# A minibinder against an alphaproteobacterial nucleotidyltransferase

The target is a nucleotidyltransferase from Alphaproteobacteria.

Target sequence: MMHPFYDNKINLEGIKYLFELLSAYQMGTVSLPVLADKLDTARSGLIFPEKEWLDTYCKFWGAIEECNALALDAGQTSVLPEHQQFLDDTVIKLQRFFSNTFPVQNQSKV

Starting minibinder: GPRFSPLFRRFIFLRLEKILRKRYRRQGLSEAETEAALAARRPAIAALVDEIDARFPDRDEIRRYLFFLR

Predicted starting complex, target first:
């Protein structure tokens, strides 16, 4: 039986938006602070997220926000050089996580 | 002594400061008033980082806590 979170179009559309936001970050059209802020505020738009999904999302958000906060603390909006590989890997993993959120039969849009 | 690295502890501090800044702005404080209020609170934020370091089992639990903090 599928948890209602996965069967809700609002959540599907929200996660599709977040996937595209990560792509925009990779292409350089969205900055790290904007990415981190959008990931932070997106949680309020998700309708009753399943606990294990949300726990995983929080881990990815935490890693990205850590990179963002430390870069800003150092006076820059771009990731610190020593965090670049970690951030790039995290973004790719988060995209995969979003892609795998919906079963294959529901993956028409992500 | 502290259980988490200085960089991770700095992250906790910065996140708590960001949350408090948002709270002041929602209360209607100007940017200048907000920064003055934050300056006054920074020692309390530092003490809270020490408490979080002492009480939480790992970085993932801290990240979860910070994610849901309003």
């Amino acid at each position: 039986m599928m948890h209602p979170f996965y069967d809700n179009k609002i959540n599907l559309e929200g996660i599709k938006y977040l996937f595209e936001l990560l792509s925009a970050y990779q292409m350089g059209t969205v900055s790290l602070p904007v990415l981190a802020d959008k990931l932070d505020t997106a949680r309020s738009g998700l309708i009753f997220p399943e606990k294990e999904w949300l726990d995983t999302y929080c881990k990815f958000w935490g890693a990205i926000e850590e990179c963002n906060a430390l870069a800003l603390d150092a006076g820059q909006t771009s990731v610190l050089p020593e965090h670049q590989q970690f951030l790039d890997d995290t973004v790719i993993k988060l995209q995969r996580f979003f892609s795998n959120t919906f079963p294959v039969q529901n993956q028409s849009k992500v | 002594g502290p259980r988490f690295s200085p960089l991770f502890r700095r992250f906790i501090f910065l996140r708590l400061e960001k949350i408090l800044r948002k709270r002041y702005r929602r209360q209607g404080l100007s940017e200048a008033e907000t920064e003055a209020a934050l300056a006054a609170r920074r020692p309390a934020i530092a003490a809270l980082v020490d408490e979080i370091d002492a009480r939480f089992p790992d970085r993932d639990e801290i990240r979860r806590y910070l994610f849901f903090l309003r």

All structures and binding outcomes described here are computed predictions, not measurements.

## Around the target's Trp61

The first candidate, L66S, is computed to be strongly unfavorable, and the starting design remains the current lead. Leu66, on binder helix 3, only grazes the target's Trp61, yet with serine there the complex has no reliable pose. So light a contact hardly explains this; the leucine may also support the binder's own fold.

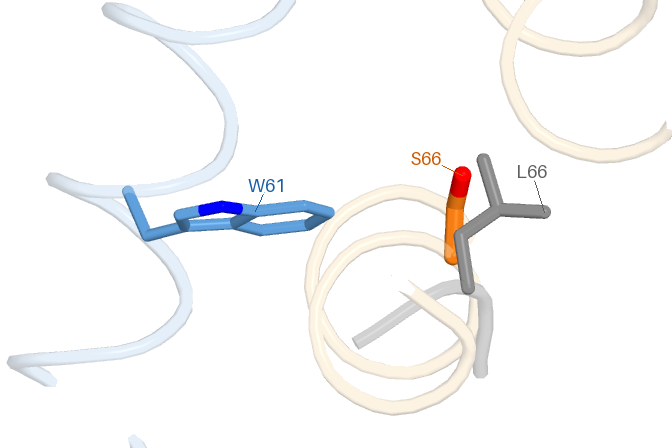
L66S laid onto the starting pose near target Trp61, with the old side chain gray, the new one orange and target residues blue. Each close-up shows one of several predicted models, with close polar atoms joined by dashes; some don't hold up in repeat predictions, and the text doesn't count them.

R15Y is computed to be unfavorable and is dropped. Arg15, on binder helix 1, lies against the target's Trp61 and forms salt bridges with its Asp40 and Glu65. Tyrosine still touches Trp61 and Glu65 but has no charge to offer. The binder's Arg70 picks up Asp40, apparently without making good the loss.

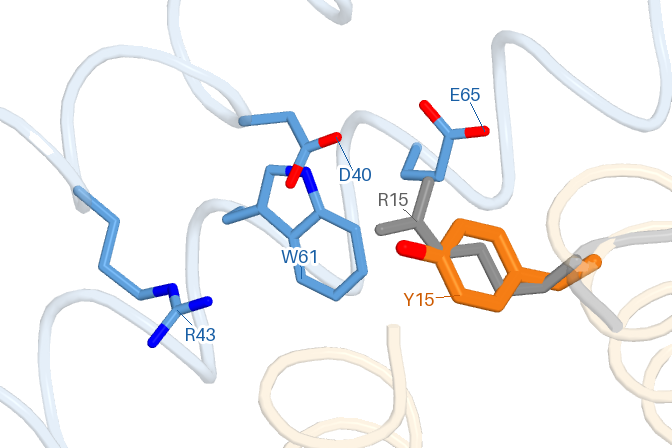
R15Y with target Asp40, Arg43, Trp61 and Glu65.

For F67E, the computed effect is heavily unfavorable. Phe67, on binder helix 3, nestles among the target's Arg43, Tyr57, Cys58 and Trp61, and the glutamate variant cannot be placed with confidence. A carboxylate is probably costly to bury in this largely nonpolar pocket, even beside an arginine.

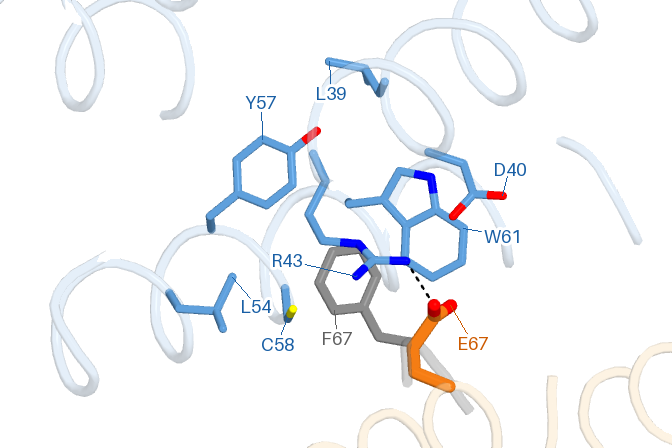
F67E among target Arg43, Tyr57, Cys58, Trp61 and their neighbors.

## The rim, from the target's His83 to Asp55

L7E/L48A is computed to be favorable and becomes the current lead. On binder helix 1, Leu7 barely reaches the target's Leu70, whereas Glu7 rests against it and hydrogen-bonds to the target's His83, despite the nearby negative charges of target Glu66 and Glu82. The binder's Arg70 also gains a salt bridge to target Asp40. Position 48, on helix 2, makes no lasting target contact with either side chain. The hydrogen bond is a tempting explanation, but the swaps arrive together and neither can take the credit.

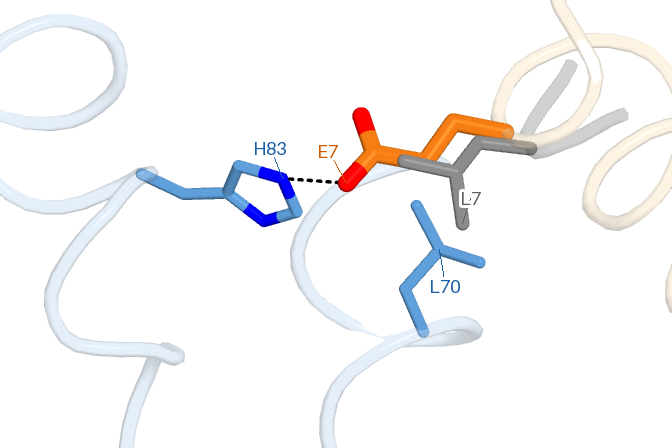
L7E with target Leu70 and His83.

The pair E7L/D60Y is computed to be unfavorable, so the lead keeps Glu7 and Asp60. Restoring leucine trades the hydrogen bond to target His83 for a glancing touch. On binder helix 3, Tyr60 still leans on the target's Lys59 but lacks the aspartate's salt bridge to it. Either loss could be responsible.

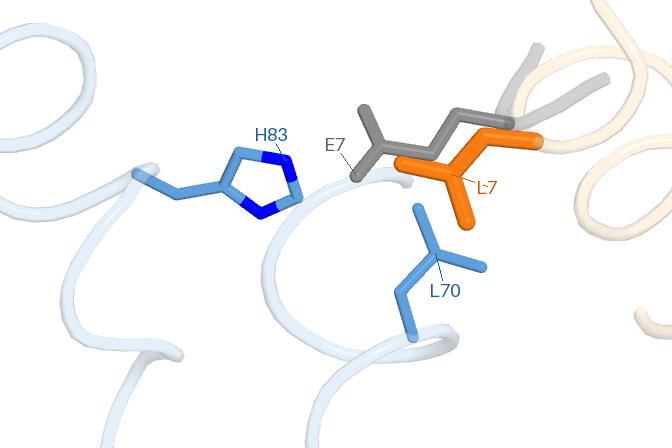
E7L with target Leu70 and His83.

E17Q/F68L is computed to be roughly neutral and is not kept. Binder position 17, on helix 1, has no stable target contact as glutamate or glutamine. Phe68, on helix 3, covers the target's Arg43, Leu54 and Cys58, which the smaller leucine only skims. That packing seems to contribute little, unless the other swap masks its loss.

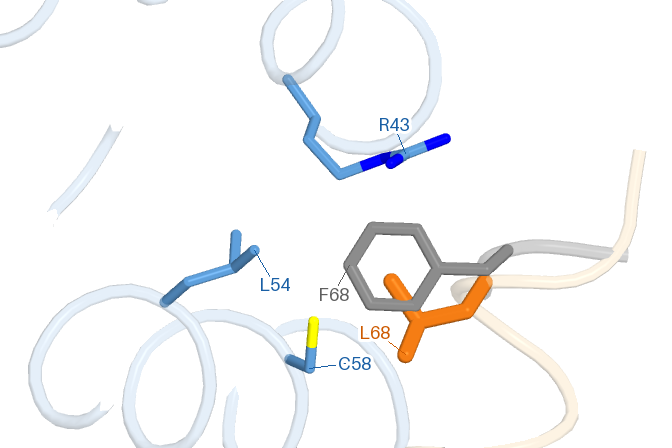
F68L with target Arg43, Leu54 and Cys58.

With E17R, the computed outcome is favorable, and this candidate takes over as the current lead. Unlike the glutamate, Arg17 just reaches the target's Asp73, though without a salt bridge. The gain may be broadly electrostatic: this face of the target is acidic, and a positive charge could help where simply removing the negative one, in the previous pair, did not.

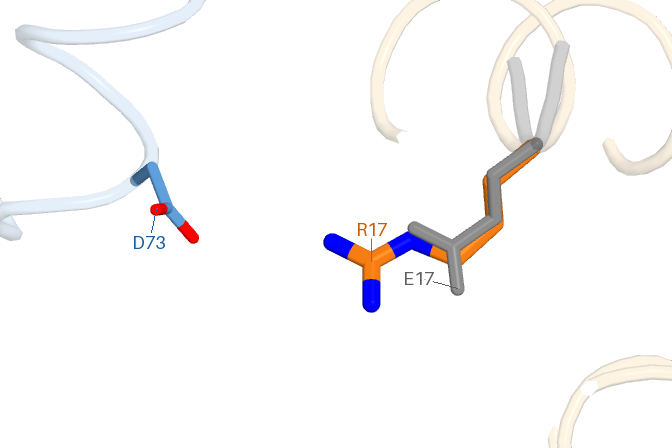
E17R beside target Asp73.

R64M is computed to make little difference, and the arginine stays. On binder helix 3, Arg64 lies along the target's Asp55 and Cys58 and forms a salt bridge with the aspartate. Methionine keeps the packing without the charge, suggesting that this salt bridge adds little.

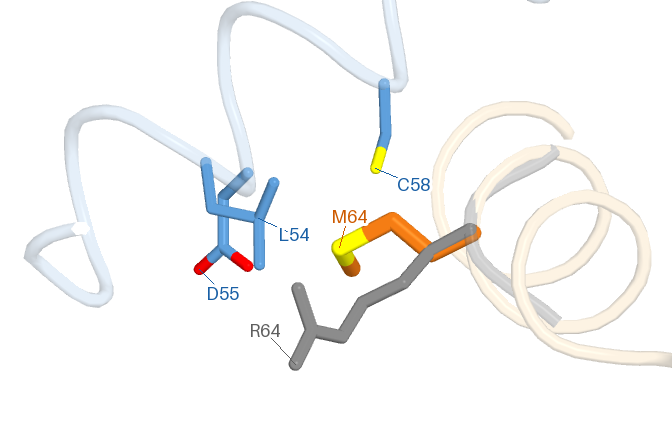
R64M with target Leu54, Asp55 and Cys58.

## The center, from the target's Cys58 to Ala69

F11M/F67L is computed to be markedly unfavorable and is set aside. In the current lead, Phe11 on binder helix 1 lies across the target's Glu65, Glu66 and Ala69, while Phe67 fills the pocket by Trp61 and also touches target Asp40. Replacing both rings leaves no dependable pose. Hydrophobicity alone seems insufficient at one or both sites, but this candidate cannot say which.

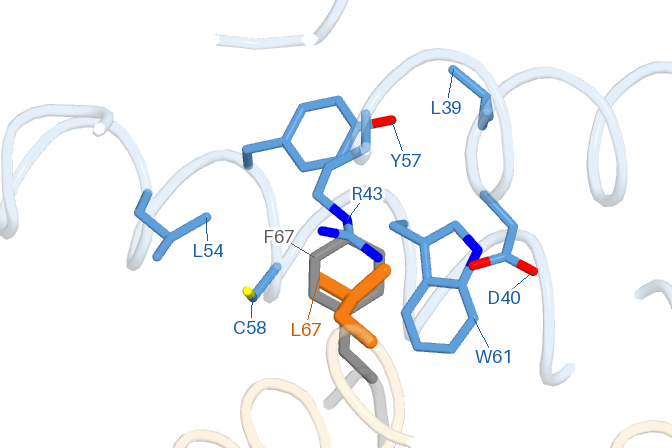
F67L among target Asp40, Arg43, Tyr57, Cys58 and Trp61.

The computed result for R64L/L66V is strongly unfavorable, again with no trustworthy pose. The swaps remove the arginine that meets target Asp55 and Cys58 and shorten the side chain near target Trp61. Since binder position 64 tolerates methionine and position 66 fares badly with serine, suspicion falls on the valine, which is β-branched and less suited to a helix. The pair does not isolate it, however.

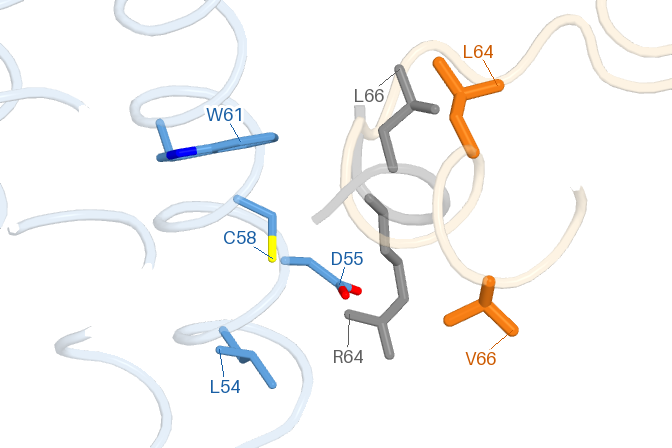
R64L/L66V laid onto the lead's pose, with target Leu54, Asp55, Cys58 and Trp61.

R63Y is computed to be strongly favorable and is carried forward as the current lead. Arg63, on binder helix 3, sits over the target's Gly62 and forms a salt bridge with its Glu66. Tyrosine spreads across target Lys59, Gly62 and Ala63 and hydrogen-bonds to Glu66, while the binder's Arg59 takes over the salt bridge. Glycine and alanine leave a shallow, open patch on a helix, well suited to a flat ring. The design probably gains that packing without giving up the charge pairing.

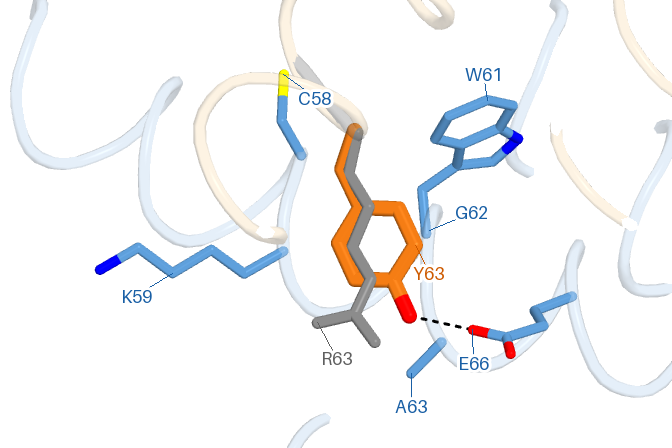
R63Y with target Lys59, Gly62, Ala63 and Glu66.

D60N is computed to be essentially neutral, and Asp60 is retained. Asparagine, nearly the same shape, stays against the target's Lys59 but loses the salt bridge. That charge pair therefore looks dispensable, which hints that the earlier E7L/D60Y setback came from losing Glu7 or from the tyrosine's bulk.

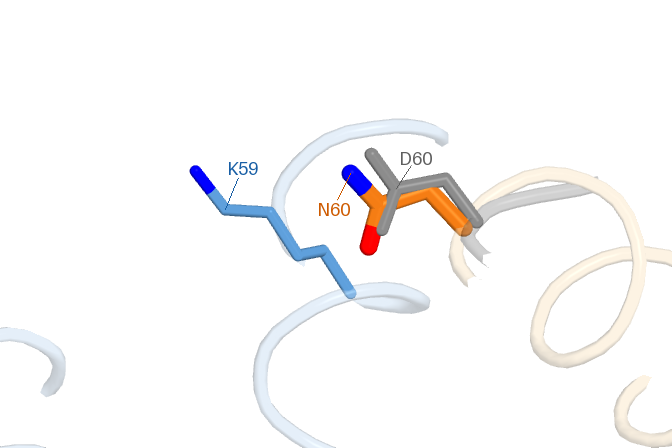
D60N beside target Lys59.

Little computed change follows from F68I, which is not adopted. Isoleucine gives up the ring's contacts with target Arg43, Leu54 and Cys58, and the binder's Leu66 slips off target Trp61. Together with the leucine variant, this suggests that Phe68 is peripheral, although it adjoins the sensitive Phe67.

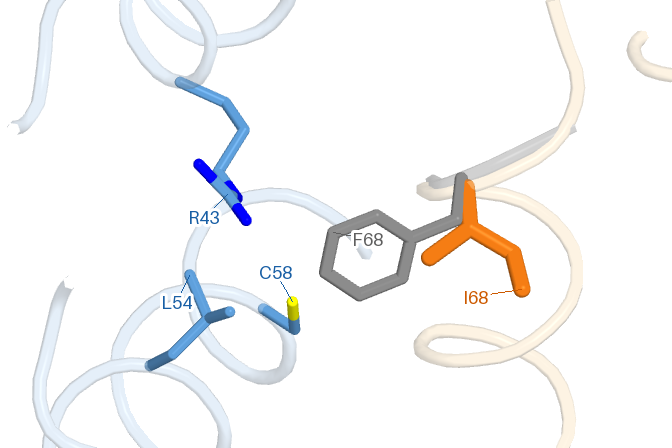
F68I with target Arg43, Leu54 and Cys58.

On its own, F11M is computed to be unfavorable. Methionine holds on to the target's Glu66 but not Glu65 or Ala69. Other contacts go too: binder Phe8 leaves Glu66, Arg15 loses its salt bridge to Glu65, and Tyr63 lifts off Ala63. The Phe11 ring, which the lead keeps, appears to help seat both binding helices. The setback is smaller than with F11M/F67L, so F67L probably added a cost there.

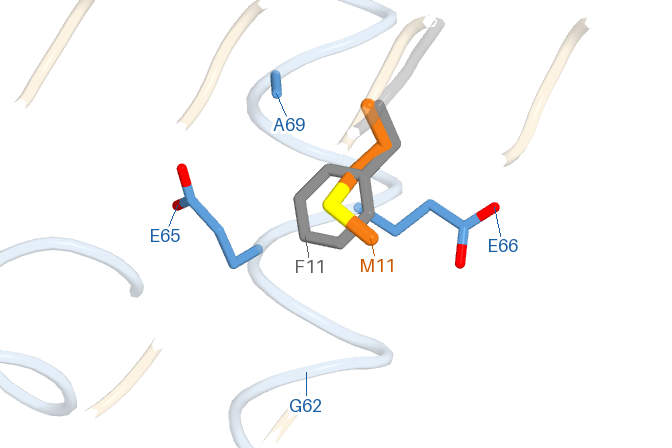
F11M with target Gly62, Glu65, Glu66 and Ala69.

L14T/F67G is computed to be severely unfavorable. Leu14, on binder helix 1, spans the target's Ala69, Leu70 and Asp73, but threonine reaches only Ala69. Gly67 vacates the Trp61 pocket, leaving a backbone hydrogen bond to target Arg43. The surroundings shift as well: binder Lys22 moves from target Asp40 to Asp37, Leu66 leaves Trp61 and Phe68 leaves Cys58. New packing by binder Phe11 and Arg15 does not compensate. The empty pocket is a likely cause, though the threonine may share the blame.

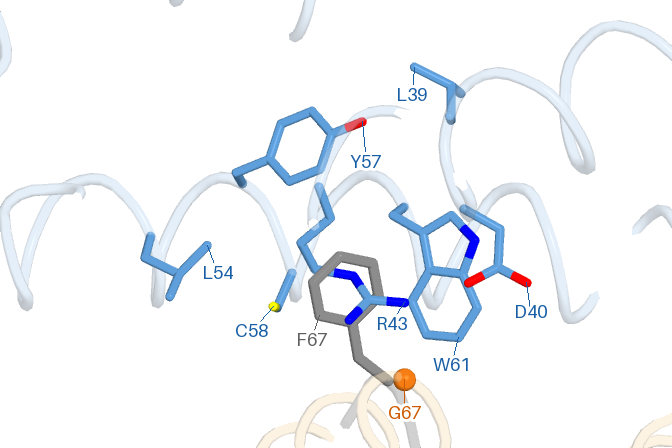
F67G among target Asp40, Arg43, Tyr57, Cys58 and Trp61.

F11H, too, is computed to be strongly unfavorable. Histidine still lies against the target's Glu65 and Glu66 but, like methionine, misses Ala69. The contacts alone do not explain why it does worse than methionine. Perhaps the site needs a side chain that is nonpolar as well as broad, despite the flanking acids.

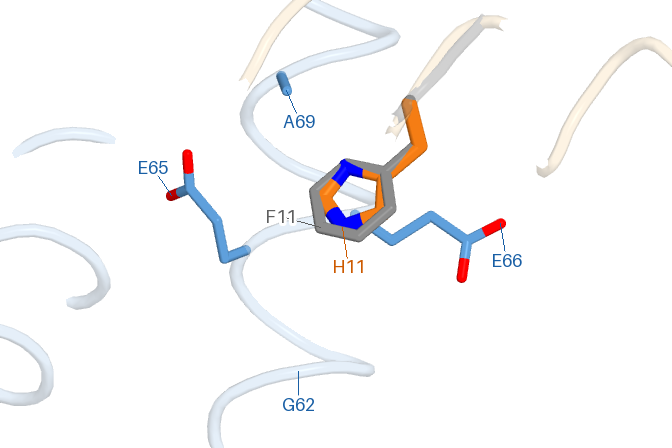
F11H with target Gly62, Glu65, Glu66 and Ala69.

## The flanks, by the target's Trp61, Leu70 and Lys59

For L66F the computed outcome is unfavorable, and the leucine stays. Phenylalanine keeps the contact with target Trp61, but binder Arg15 and Lys22 lose their salt bridges to target Asp40. The binder's Phe67 shifts from Asp40 toward Leu54, and its Arg70 comes close to the like-charged target Arg43. Given the serine and valine results, position 66 seems to need a close fit, with extra bulk disturbing its neighbors.

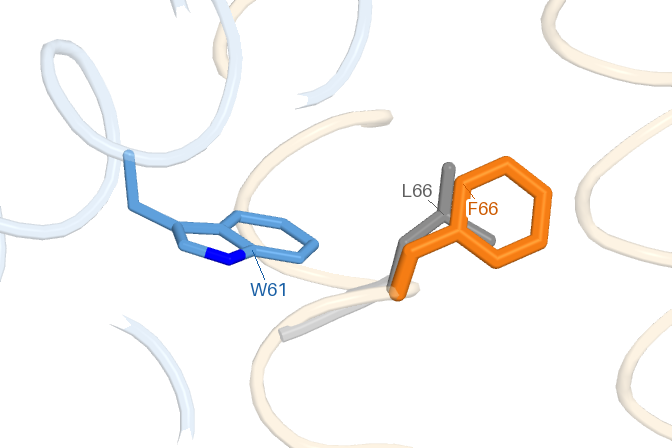
L66F beside target Trp61.

L14Y/D60R is computed to be unfavorable and is discarded. Tyr14 keeps target Ala69 but exchanges Leu70 and Asp73 for Glu65 and Leu72. Arg60 abandons the target's Lys59, whose charge it now shares, and only brushes Asp55. Binder Glu7 also loses its hydrogen bond to His83, and Tyr63 comes away from Lys59. Both helices appear less well seated, but the swaps' separate effects are unknown.

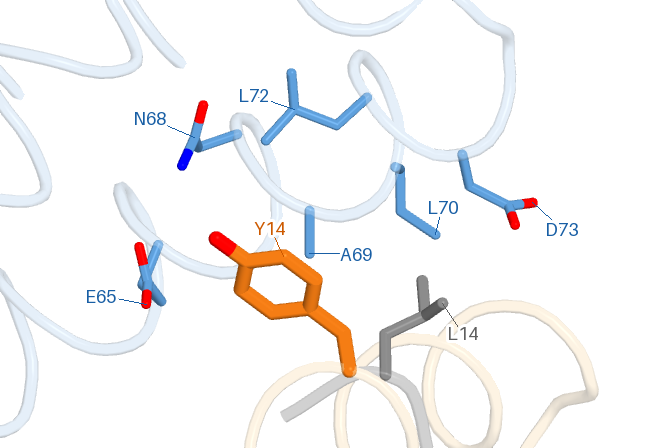
L14Y with target Glu65, Ala69, Leu70, Leu72 and Asp73.

## What the target asks of a binder

The best design carries L7E/E17R/L48A/R63Y. Its predicted interface is confident, and it is computed to be far more favorable than the start.

Final minibinder: GPRFSPEFRRFIFLRLRKILRKRYRRQGLSEAETEAALAARRPAIAAAVDEIDARFPDRDEIYRYLFFLR

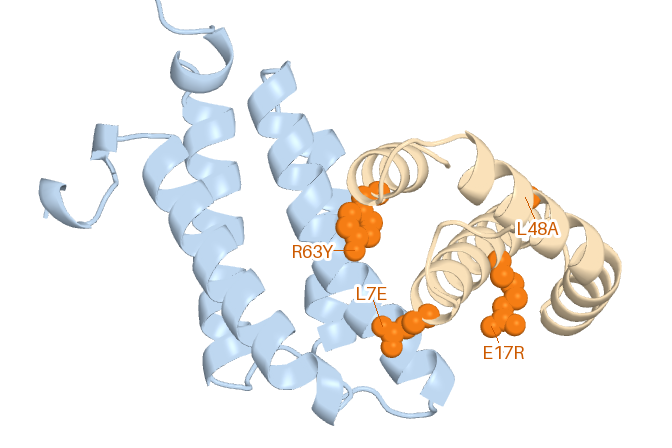
The final complex, with the target pale blue, the binder pale orange and side chains that differ from the start as orange spheres.

The predictions favor aromatic rings at the center of the interface: binder Phe67 in the pocket lined by target Arg43, Tyr57, Cys58 and Trp61, Phe11 across target Glu65, Glu66 and Ala69, and Tyr63 over target Gly62 and Ala63, with its hydroxyl available to Glu66. Beside them, leucine is preferred at binder position 66. It also looks the safest choice at 14, although that position was changed only in pairs.

Around this core, the predictions favor positive charge facing the target's acids. Binder Arg15 bridges Asp40 and Glu65, and Arg17 sits near Asp73. The binder's Arg10, Lys18, Lys22, Arg59 and Arg70 form further salt bridges that were not tested directly. Glu7, which reaches target His83, is an acidic residue worth keeping, though its benefit was never isolated.

There is more freedom at the edge, where the binder accepts asparagine at 60, methionine at 64, and leucine or isoleucine at 68 with little predicted change. The swaps to avoid are those that shrink or add polarity to the rings at 11 and 67, alter the size of Leu66, or take the charge from Arg15.